Designing an antibody Fv against a PilZ domain protein

The target, a PilZ domain-containing protein from Desulfuromonadia (possibly one domain of it): MTTRVVRGQERKSRRLKARFGVEDLSRIAFLGNASVAGAWVITGQPERVGTLLRLCIYLPDGEEVLVRGRVQWAKKIPPNLIRLSKNAGMGIKFTRFESGLSLFSDYLATLRF

The starting Fv: VH: QVQLVQSGAEVKKPGSSVKVSCKASGGTFVNELISWVRQAPGQGLEWMGWILIVTGNTNYAQKFQGRVIITADESSNTAYMELNSLKSEDTAVYYCAKRHPAAFDPNGKYHLRPFAIWGQGTMVTVSS VL: DIVLTQTPLSLPVSLGDQASISCRSSQSLLDSDGESNLHWYLQKPGQSPKLLIYKASNRFSGVPDRFSGSGSGTDFTLKISRVEAEDLGVYFCSQVDRGNRVTFGAGTKLELK

Modelled complex:
């Protein structure tokens, strides 16, 4: 867990964060590109292709999006190189939204510029 | 069994500031949105604002905009509420609260926005 | 801002009575799923509030079935079928909007005659 700058000027990430896992939501990562159809999970420890994951995507207004997805591709890279790779981690195809689809769609529409 | 444990009571002079802490502990770590709510003696509940700890995003009630600063230290799983320019009417019990963690459990927990988990409260007394 | 109006503000009862508390919202609390984002808390003397009912009618874990919530949109009711001593305290209705901003009603004090 990385300590963020606390006092008054905390830097806000433009990437969404999500918790995810096979049986729980114990892991956390930033998302790269995202759509209602899927997302890139940026991680040095991707799950195997074909794995079904549970994800909770956090929107800036505090809303949560609960979705299931399947790993479509996975690329493991050393931690020191992960920032240099456009597709490091894993690509997830969303298979079922448990909640928050309309909230997610609305949010994504704000980013089309 | 997530618990919210707050810092102890404080006595402050008008014009000063107070900073109350709220540490989340227990269970699987899913501690995303922490709200602050206050209650003056014999009065109702008043929402002050929230922080989304994972991102640092904040949202403040209009009444407290400009006087309240809500922050967090993700590494210690602790949120803080600082209220500046204290007046006697700021005498209150200050609570942190959070919703039930998101879950894929079909008994509906993944839909909960209300505060299912509350800290024990911190009394702040402002007197001259 | 959404305003929640509770009535009555004080409700004297005898043990074993039925009790009924009303909450009216200045705006509809229906979400896109057709559920109402109106919640009920009980605060006993010297304690933090505790969640009783979420989304108008759902009892939270551990809440006795003598508590029931009803209503939709703007008009909501909390009922206690047989008041017990442990039910005494202040009841608050509350709403959480899409920005996770929160409003509380003024409270209804349930007290012995």
């Amino acid at each position: 867990m990385t300590t963020r700058v606390v006092r008054g000027q905390e830097r806000k990430s433009r990437r969404l964060k999500a918790r995810f896992g096979v049986e729980d939501l114990s892991r956390i990562a930033f998302l790269g590109n995202a759509s209602v159809a899927g997302a890139w999970v940026i991680t040095g420890q991707p799950e195997r292709v074909g794995t079904l994951l549970r994800l909770c995507i956090y929107l800036p207004d505090g809303e949560e999006v609960l979705v299931r997805g399947r790993v479509q591709w996975a690329k493991k890279i050393p931690p020191n190189l992960i920032r240099l790779s456009k597709n490091a981690g894993m690509g997830i195809k969303f298979t079922r939204f448990e909640s928050g689809l309309s909230l997610f769609s609305d949010y994504l529409a704000t980013l089309r510029f | 069994q997530v618990q919210l444990v707050q810092s102890g009571a404080e006595v402050k002079k008008p014009g000063s500031s107070v900073k109350v802490s709220c540490k989340a502990s227990g269970g699987t770590f899913v501690n995303e949105l922490i709200s602050w709510v206050r209650q003056a003696p014999g009065q109702g509940l008043e929402w002050m604002g929230w922080i989304l700890i994972v991102t640092g995003n904040t949202n403040y009630a209009q009444k407290f905009q400009g006087r309240v600063i809500i922050t967090a230290d993700e590494s210690s799983n602790t949120a803080y509420m600082e209220l500046n320019s204290l007046k006697s009417e700021d005498t209150a019990v200050y609570y942190c609260a959070k919703r039930h963690p998101a879950a894929f459990d079909p008994n509906g927990k993944y839909h909960l926005r209300p505060f299912a988990i509350w800290g024990q409260g911190t009394m702040v007394t402002v007197s001259s | 801002d959404i305003v929640l109006t509770q009535t009555p503000l004080s409700l004297p009862v005898s043990l074993g009575d039925q009790a009924s508390i009303s909450c009216r919202s200045s705006q509809s609390l229906l979400d896109s799923d057709g559920e109402s984002n109106l919640h009920w808390y009980l605060q006993k003397p010297g304690q933090s509030p505790k969640l009783l009912i979420y989304k108008a009618s759902n009892r939270f874990s551990g809440v006795p079935d003598r508590f029931s919530g009803s209503g939709s949109g703007t008009d909501f009711t909390l009922k206690i079928s047989r008041v017990e001593a442990e039910d005494l305290g202040v009841y608050f209705c509350s709403q959480v909007d899409r920005g996770n901003r929160v409003t509380f009603g003024a409270g209804t004090k349930l007290e012995l005659k």

The site centers on an acidic stretch of the target, Asp61, Gly62, Glu63 and Glu64. Around it lie Tyr58, the nonpolar Leu25, Ile28 and Leu66, the basic Lys17 and Arg19, and a strand and helix spanning Phe97 to Asp106.

Antibody residues are marked HC (heavy chain) or LC (light chain), and unmarked residues are the target's. Numbering is sequential along each chain rather than by an antibody scheme. All structures and outcomes here are computed, not measured. Each variant is built from the best design so far, the incumbent, and compared with it.

Q: What comes of changing HC lysine 109 to arginine and HC tyrosine 110 to asparagine, both in CDR-H3?

A: The variant scores above the start and becomes the incumbent. HC position 110 gives up its contact with Leu66, and neither new side chain steadily touches the target. However, HC Asn31 gains a hydrogen bond to Arg19, and the HC Ala102 backbone gains one to Glu64, so the benefit may be indirect.

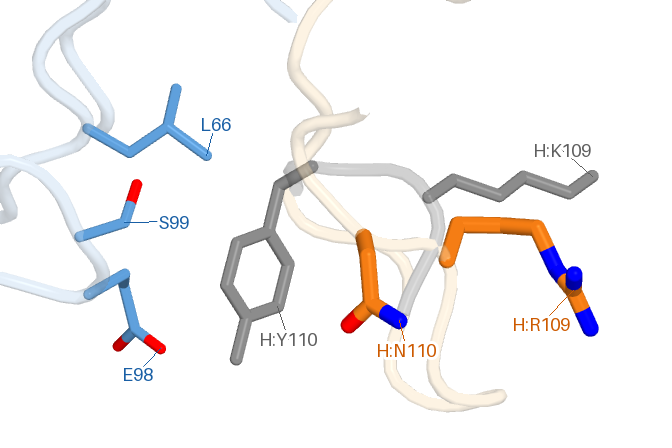
HC positions 109 and 110 near Leu66, Glu98 and Ser99, with the old lysine and tyrosine gray, the new arginine and asparagine orange, and target residues blue. These views use one predicted model apiece and draw its polar contacts as dashes; the discussion ignores those that don't recur across predictions.

Q: How about HC phenylalanine 104 to valine with HC arginine 113 to tyrosine, also in CDR-H3?

A: This pair scores far below the incumbent. The phenylalanine ring covers a broad patch including Leu25, Arg54 and Leu66, whereas the smaller valine meets only Ser99. Neutral tyrosine cannot replace the salt bridge to Glu63. The pose shifts and HC Ala102 loses its contacts, probably because the loop gives up two supports at once.

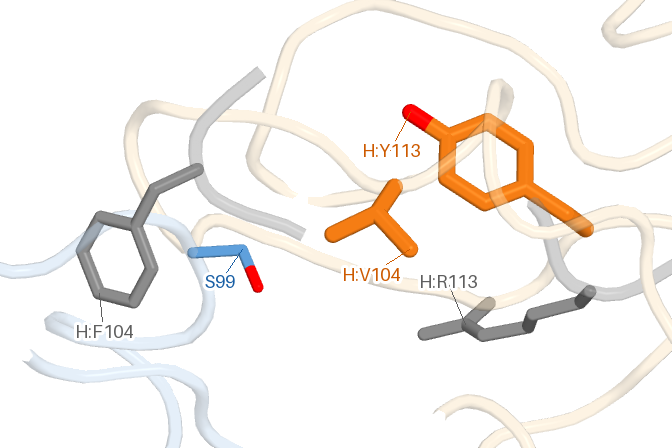
HC phenylalanine 104 to valine and HC arginine 113 to tyrosine, with Ser99 drawn and the old binder overlaid on the new pose.

Q: What follows from HC asparagine 57 to aspartate in CDR-H2 and HC alanine 102 to arginine in CDR-H3?

A: The result scores below the incumbent. In a shifted pose, the aspartate trades a hydrogen bond to the Pro60 backbone for a salt bridge with Arg14. The arginine reaches Ser99 but loses the backbone bond to Glu64, and two hydrogen bonds elsewhere also go. New charge pairs apparently do not make up for these losses.

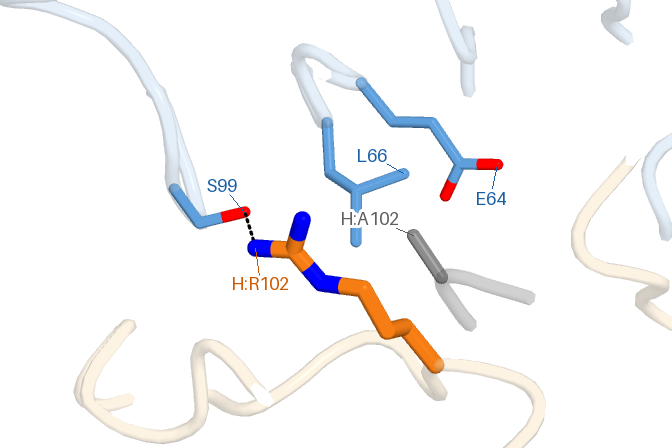
HC alanine 102 to arginine beside Glu64, Leu66 and Ser99.

Q: Suppose CDR-H3 takes HC proline 101 to lysine and HC arginine 113 to lysine?

A: The variant scores far below the incumbent. Beforehand, the proline grazes Glu64 and the arginine pairs with Glu63. Afterward, no reliable pose emerges, so the new contacts are unknown. Proline's stiffness or arginine's forked head may matter in ways that lysine cannot match.

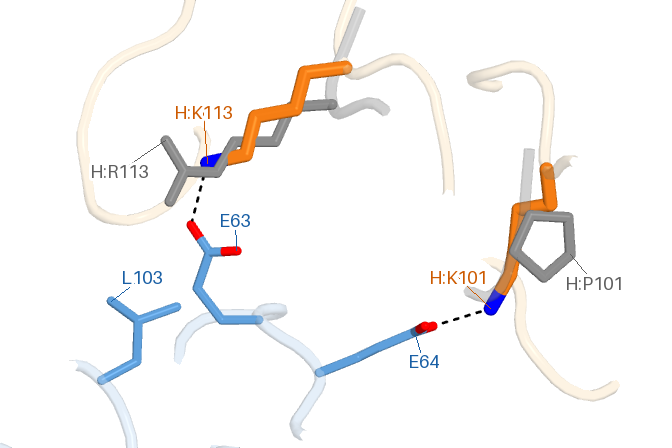
HC proline 101 and HC arginine 113, each changed to lysine, with Glu63, Glu64 and Leu103.

Q: What about HC asparagine 57 to aspartate, HC proline 101 to valine, HC alanine 103 to tyrosine and, in CDR-L3, LC glycine 99 to alanine?

A: Together they score far below the incumbent, and the Fv cannot be placed with confidence. The original proline, alanine and glycine only brush the target, so altered loop shape or crowding is plausible. No single mutation can be blamed.

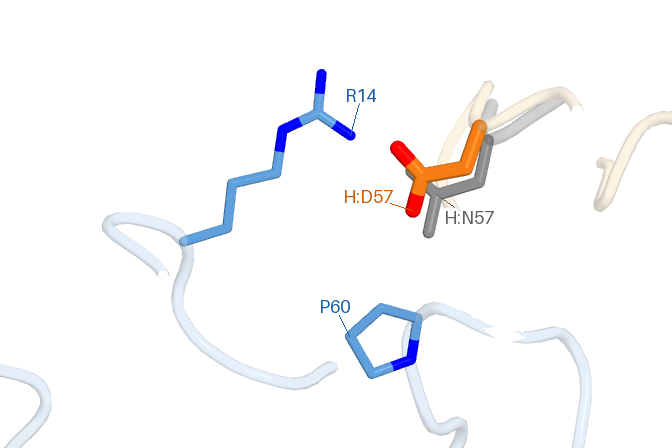
HC asparagine 57 to aspartate near Arg14 and Pro60, overlaid on the earlier pose.

Q: How do HC threonine 55 to isoleucine in CDR-H2 and LC serine 32 to isoleucine in CDR-L1 fare?

A: They score below the incumbent. As the pose shifts, HC position 55 moves from Lys17 to Tyr58, and HC Asn31 lets go of Arg19. LC Ile32 has no hydroxyl to keep serine's hydrogen bond with Ser102, which may add to the cost.

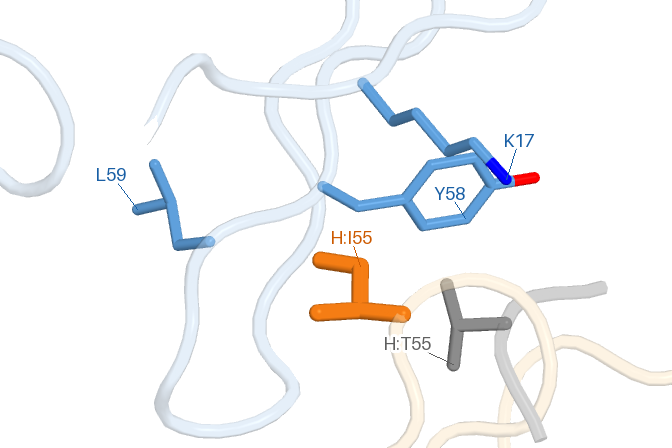
HC threonine 55 to isoleucine with Lys17, Tyr58 and Leu59.

Q: What happens with HC phenylalanine 29 to tyrosine in CDR-H1 and HC glycine 108 to arginine in CDR-H3?

A: The pair scores above the incumbent and is carried forward. Neither position holds a steady contact before or after, but the pose shifts. HC Asn110 now hydrogen-bonds to Ser99, and HC His111 engages Glu63 and Leu103. Other bonds disappear, including the salt bridge from HC Arg113 to Glu63, so the contacts do not clearly explain the gain.

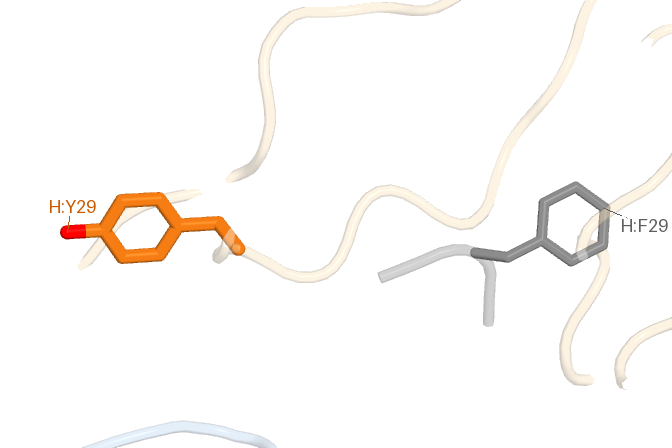
HC phenylalanine 29 to tyrosine, with no target residue near enough to draw.

Q: And HC valine 30 to methionine, HC leucine 52 to valine, HC arginine 99 to isoleucine and LC glycine 99 to serine?

A: This set, spread over four loops, scores far below the incumbent and yields no trustworthy pose. In the incumbent, HC Val30 rests on Leu25, HC Leu52 rests on Tyr58, and HC Arg99 bonds to Glu64 and the Gly62 backbone. Isoleucine's side chain can form neither polar link, making it a likely but unproven contributor.

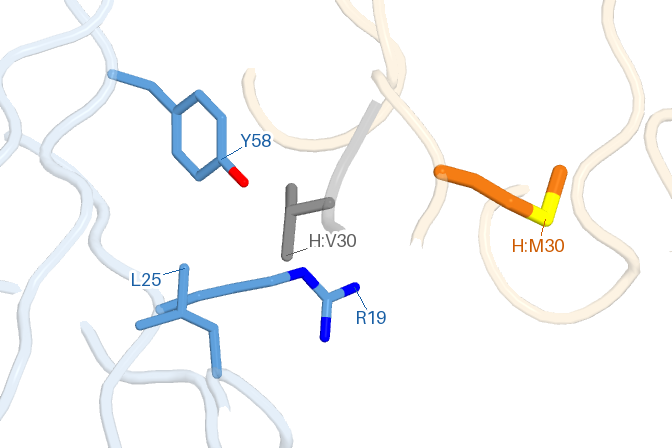
HC valine 30 to methionine near Arg19, Leu25 and Tyr58, overlaid on the earlier pose.

Q: What if CDR-L3 takes LC glycine 99 to leucine and LC asparagine 100 to arginine?

A: The variant scores far below the incumbent, with its placement uncertain. The asparagine it replaces hydrogen-bonds to Glu63 and the Asp61 backbone. Arginine suits this acidic spot in charge, but two larger side chains may not fit.

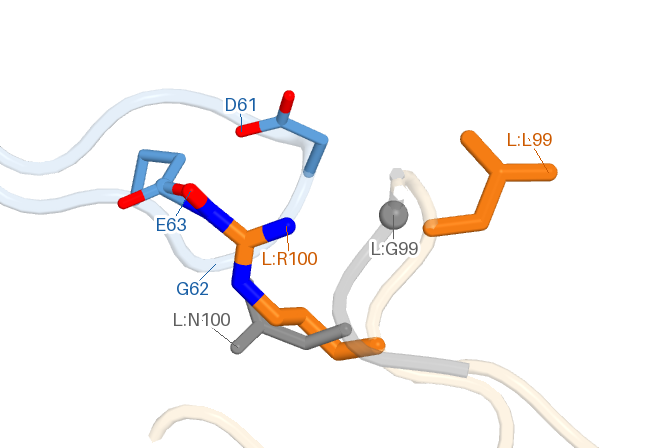
LC glycine 99 to leucine and LC asparagine 100 to arginine with Asp61, Gly62 and Glu63.

Q: What comes of HC arginine 99 to glycine, HC alanine 103 to valine, HC asparagine 110 to glutamine and LC asparagine 100 to histidine?

A: The combination scores far below the incumbent, without a dependable pose. It replaces the residues bonding to Ser99 and to positions from Asp61 through Glu64. Disturbing so much of that polar network could explain the drop.

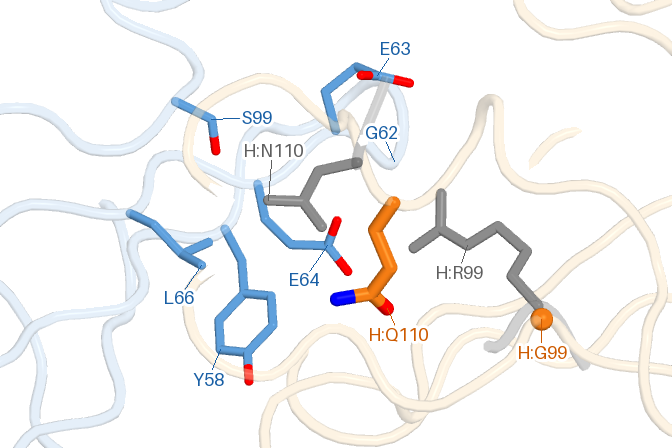
HC arginine 99 to glycine and HC asparagine 110 to glutamine near Gly62, Glu64 and Ser99, overlaid on the earlier pose.

Q: How about HC valine 30 to isoleucine, HC leucine 52 to methionine, HC asparagine 57 to aspartate and HC alanine 103 to proline?

A: This variant scores above the incumbent and replaces it. HC Ile30 keeps Leu25 and adds Leu66, while HC Met52 keeps Tyr58 and adds Gly62. The aspartate and proline only skim the target. HC Tyr29 settles against Asp24, Leu25 and Ser26, although HC Ala102 and HC Phe104 lose some packing. Broader coverage by CDR-H1 and CDR-H2 may be the reason, but no mutation is isolated. The aspartate, present in two rejected variants, is evidently tolerated here.

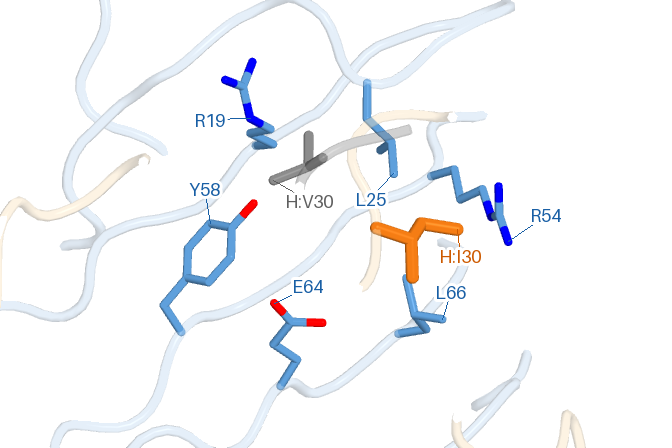
HC valine 30 to isoleucine among Arg19, Leu25, Tyr58 and Leu66.

Q: What do HC tyrosine 29 to leucine and LC asparagine 100 to isoleucine do?

A: They score far below the incumbent, and no convincing pose is found. The tyrosine ring spans Arg19 and Asp24 through Ser26, a surface leucine may not cover. Isoleucine lacks the amide that bonds to Asp61 and Glu63. Either loss could matter.

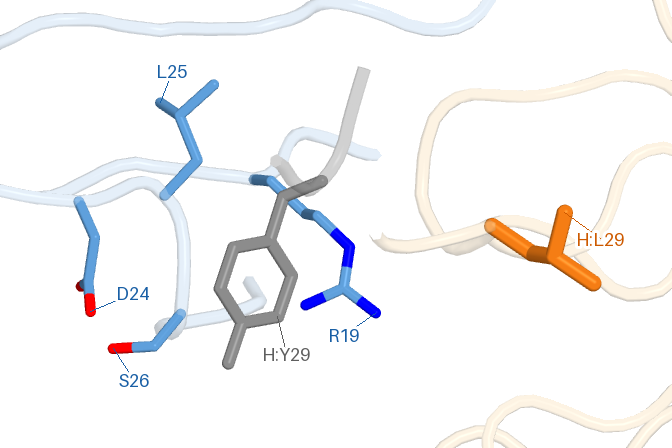
HC tyrosine 29 to leucine near Arg19, Asp24, Leu25 and Ser26, overlaid on the earlier pose.

Q: Where do HC glutamate 32 to lysine, in CDR-H1, and LC asparagine 100 to histidine lead?

A: The variant scores below the incumbent. The lysine keeps a backbone bond to Glu64, but its reversed charge ends the salt bridge with Arg19. The histidine keeps Glu63 and touches Gly62, yet loses the bond to Asp61. These losses and others seem to outweigh a new backbone bond between HC Pro106 and Leu101.

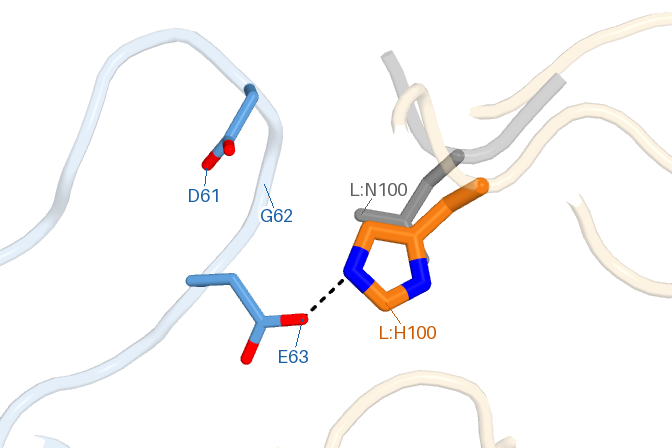
LC asparagine 100 to histidine with Asp61, Gly62 and Glu63.

Q: Suppose CDR-H2 takes HC valine 54 to glutamine and HC threonine 55 to glutamate?

A: The pair scores far below the incumbent and leaves the pose unresolved. Both original residues nestle against Lys17 and Tyr58, and the valine also meets Arg19 and Ile28. Despite the positive charges nearby, this patch may call for compact packing more than for long polar side chains.

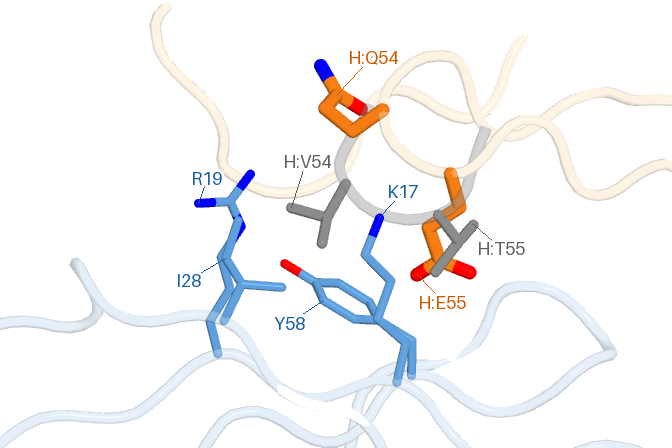
HC valine 54 to glutamine and HC threonine 55 to glutamate with Lys17, Arg19, Ile28 and Tyr58.

Q: What about HC isoleucine 30 to tyrosine with LC asparagine 100 to aspartate?

A: This scores far below the incumbent, in a different pose. HC position 30 leaves Leu25 and Leu66 for Ala109 and Arg112, and LC position 100 leaves Asp61 and Glu63 for Ser102. Tyrosine may be too bulky for the original spot, and the acidic stretch probably repels aspartate.

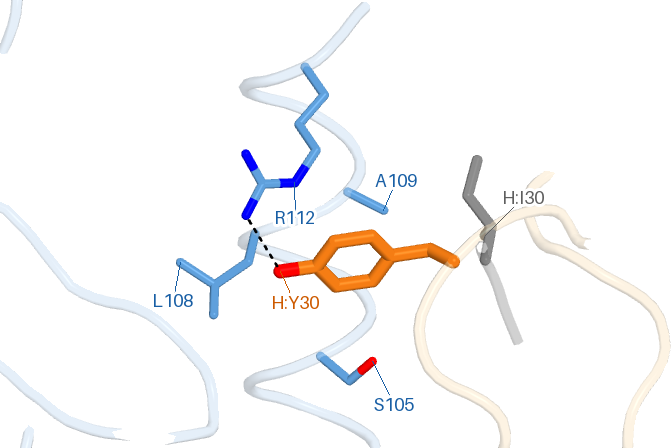
HC isoleucine 30 to tyrosine near Ser105, Leu108, Ala109 and Arg112, with the old binder overlaid on the new pose.

Q: How do HC tyrosine 29 to glutamine and HC arginine 99 to histidine fare?

A: They score far below the incumbent. Glutamine retains Arg19 and Leu25 and adds a backbone bond to Tyr58, but drops Asp24 and Ser26. Histidine, shorter than arginine and mostly neutral, loses both Gly62 and Glu63, and HC Leu112 loses its backbone bond to Glu63. The reduced hold on the acidic stretch probably contributes.

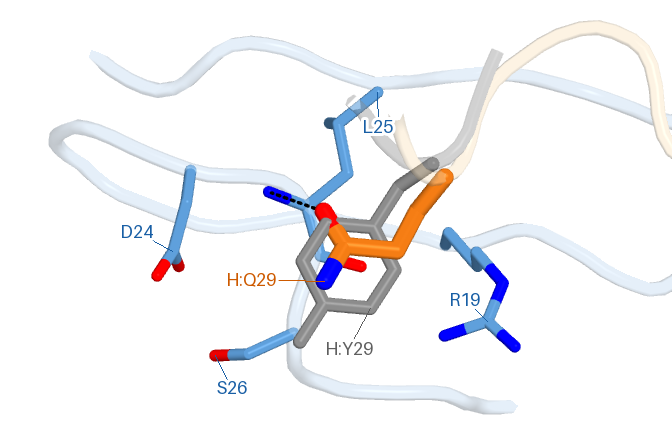
HC tyrosine 29 to glutamine with Arg19, Asp24, Leu25 and Ser26.

The best design overall carries HC Tyr29, Ile30, Met52, Asp57, Pro103, Arg108, Arg109 and Asn110, all in that chain, with the LC unchanged. It scores far above the start, and its interface is confidently predicted.

Its sequence: VH: QVQLVQSGAEVKKPGSSVKVSCKASGGTYINELISWVRQAPGQGLEWMGWIMIVTGDTNYAQKFQGRVIITADESSNTAYMELNSLKSEDTAVYYCAKRHPAPFDPNRRNHLRPFAIWGQGTMVTVSS VL: DIVLTQTPLSLPVSLGDQASISCRSSQSLLDSDGESNLHWYLQKPGQSPKLLIYKASNRFSGVPDRFSGSGSGTDFTLKISRVEAEDLGVYFCSQVDRGNRVTFGAGTKLELK

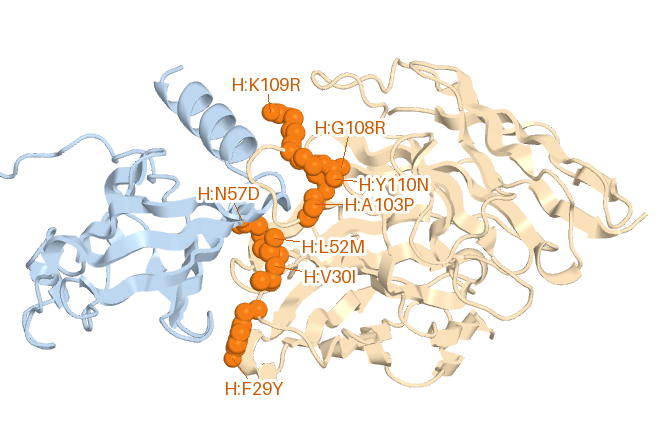
The final complex, with the target pale blue, the binder pale orange and side chains that differ from the start as orange spheres.

The predictions favor a binder that surrounds Asp61 through Glu64 with positive charges and hydrogen-bond donors. HC Arg99 and HC Arg113 pair with Glu63, while the small, neutral amide of LC Asn100 links Asp61 and Glu63. Charges also match on the flanks, where HC Glu32 meets Arg19 and HC Arg109 meets Asp106.

Around that center, they favor well-sized packing: an aromatic ring at HC 29 over Asp24 to Ser26, a branched aliphatic residue at HC 30 against Leu25 and Leu66, and phenylalanine at HC 104 on Leu66. In CDR-H2, HC Trp50 and HC Met52 cover Gly62, with compact residues at HC 54 and HC 55 against Lys17 and Tyr58.

They disfavor replacing HC Arg99, HC Arg113 or LC Asn100, reversing the charge at HC 32, removing the rings at HC 29 or HC 104, and putting long polar residues at HC 54 and HC 55. Every variant combines mutations, so each of these preferences remains an inference.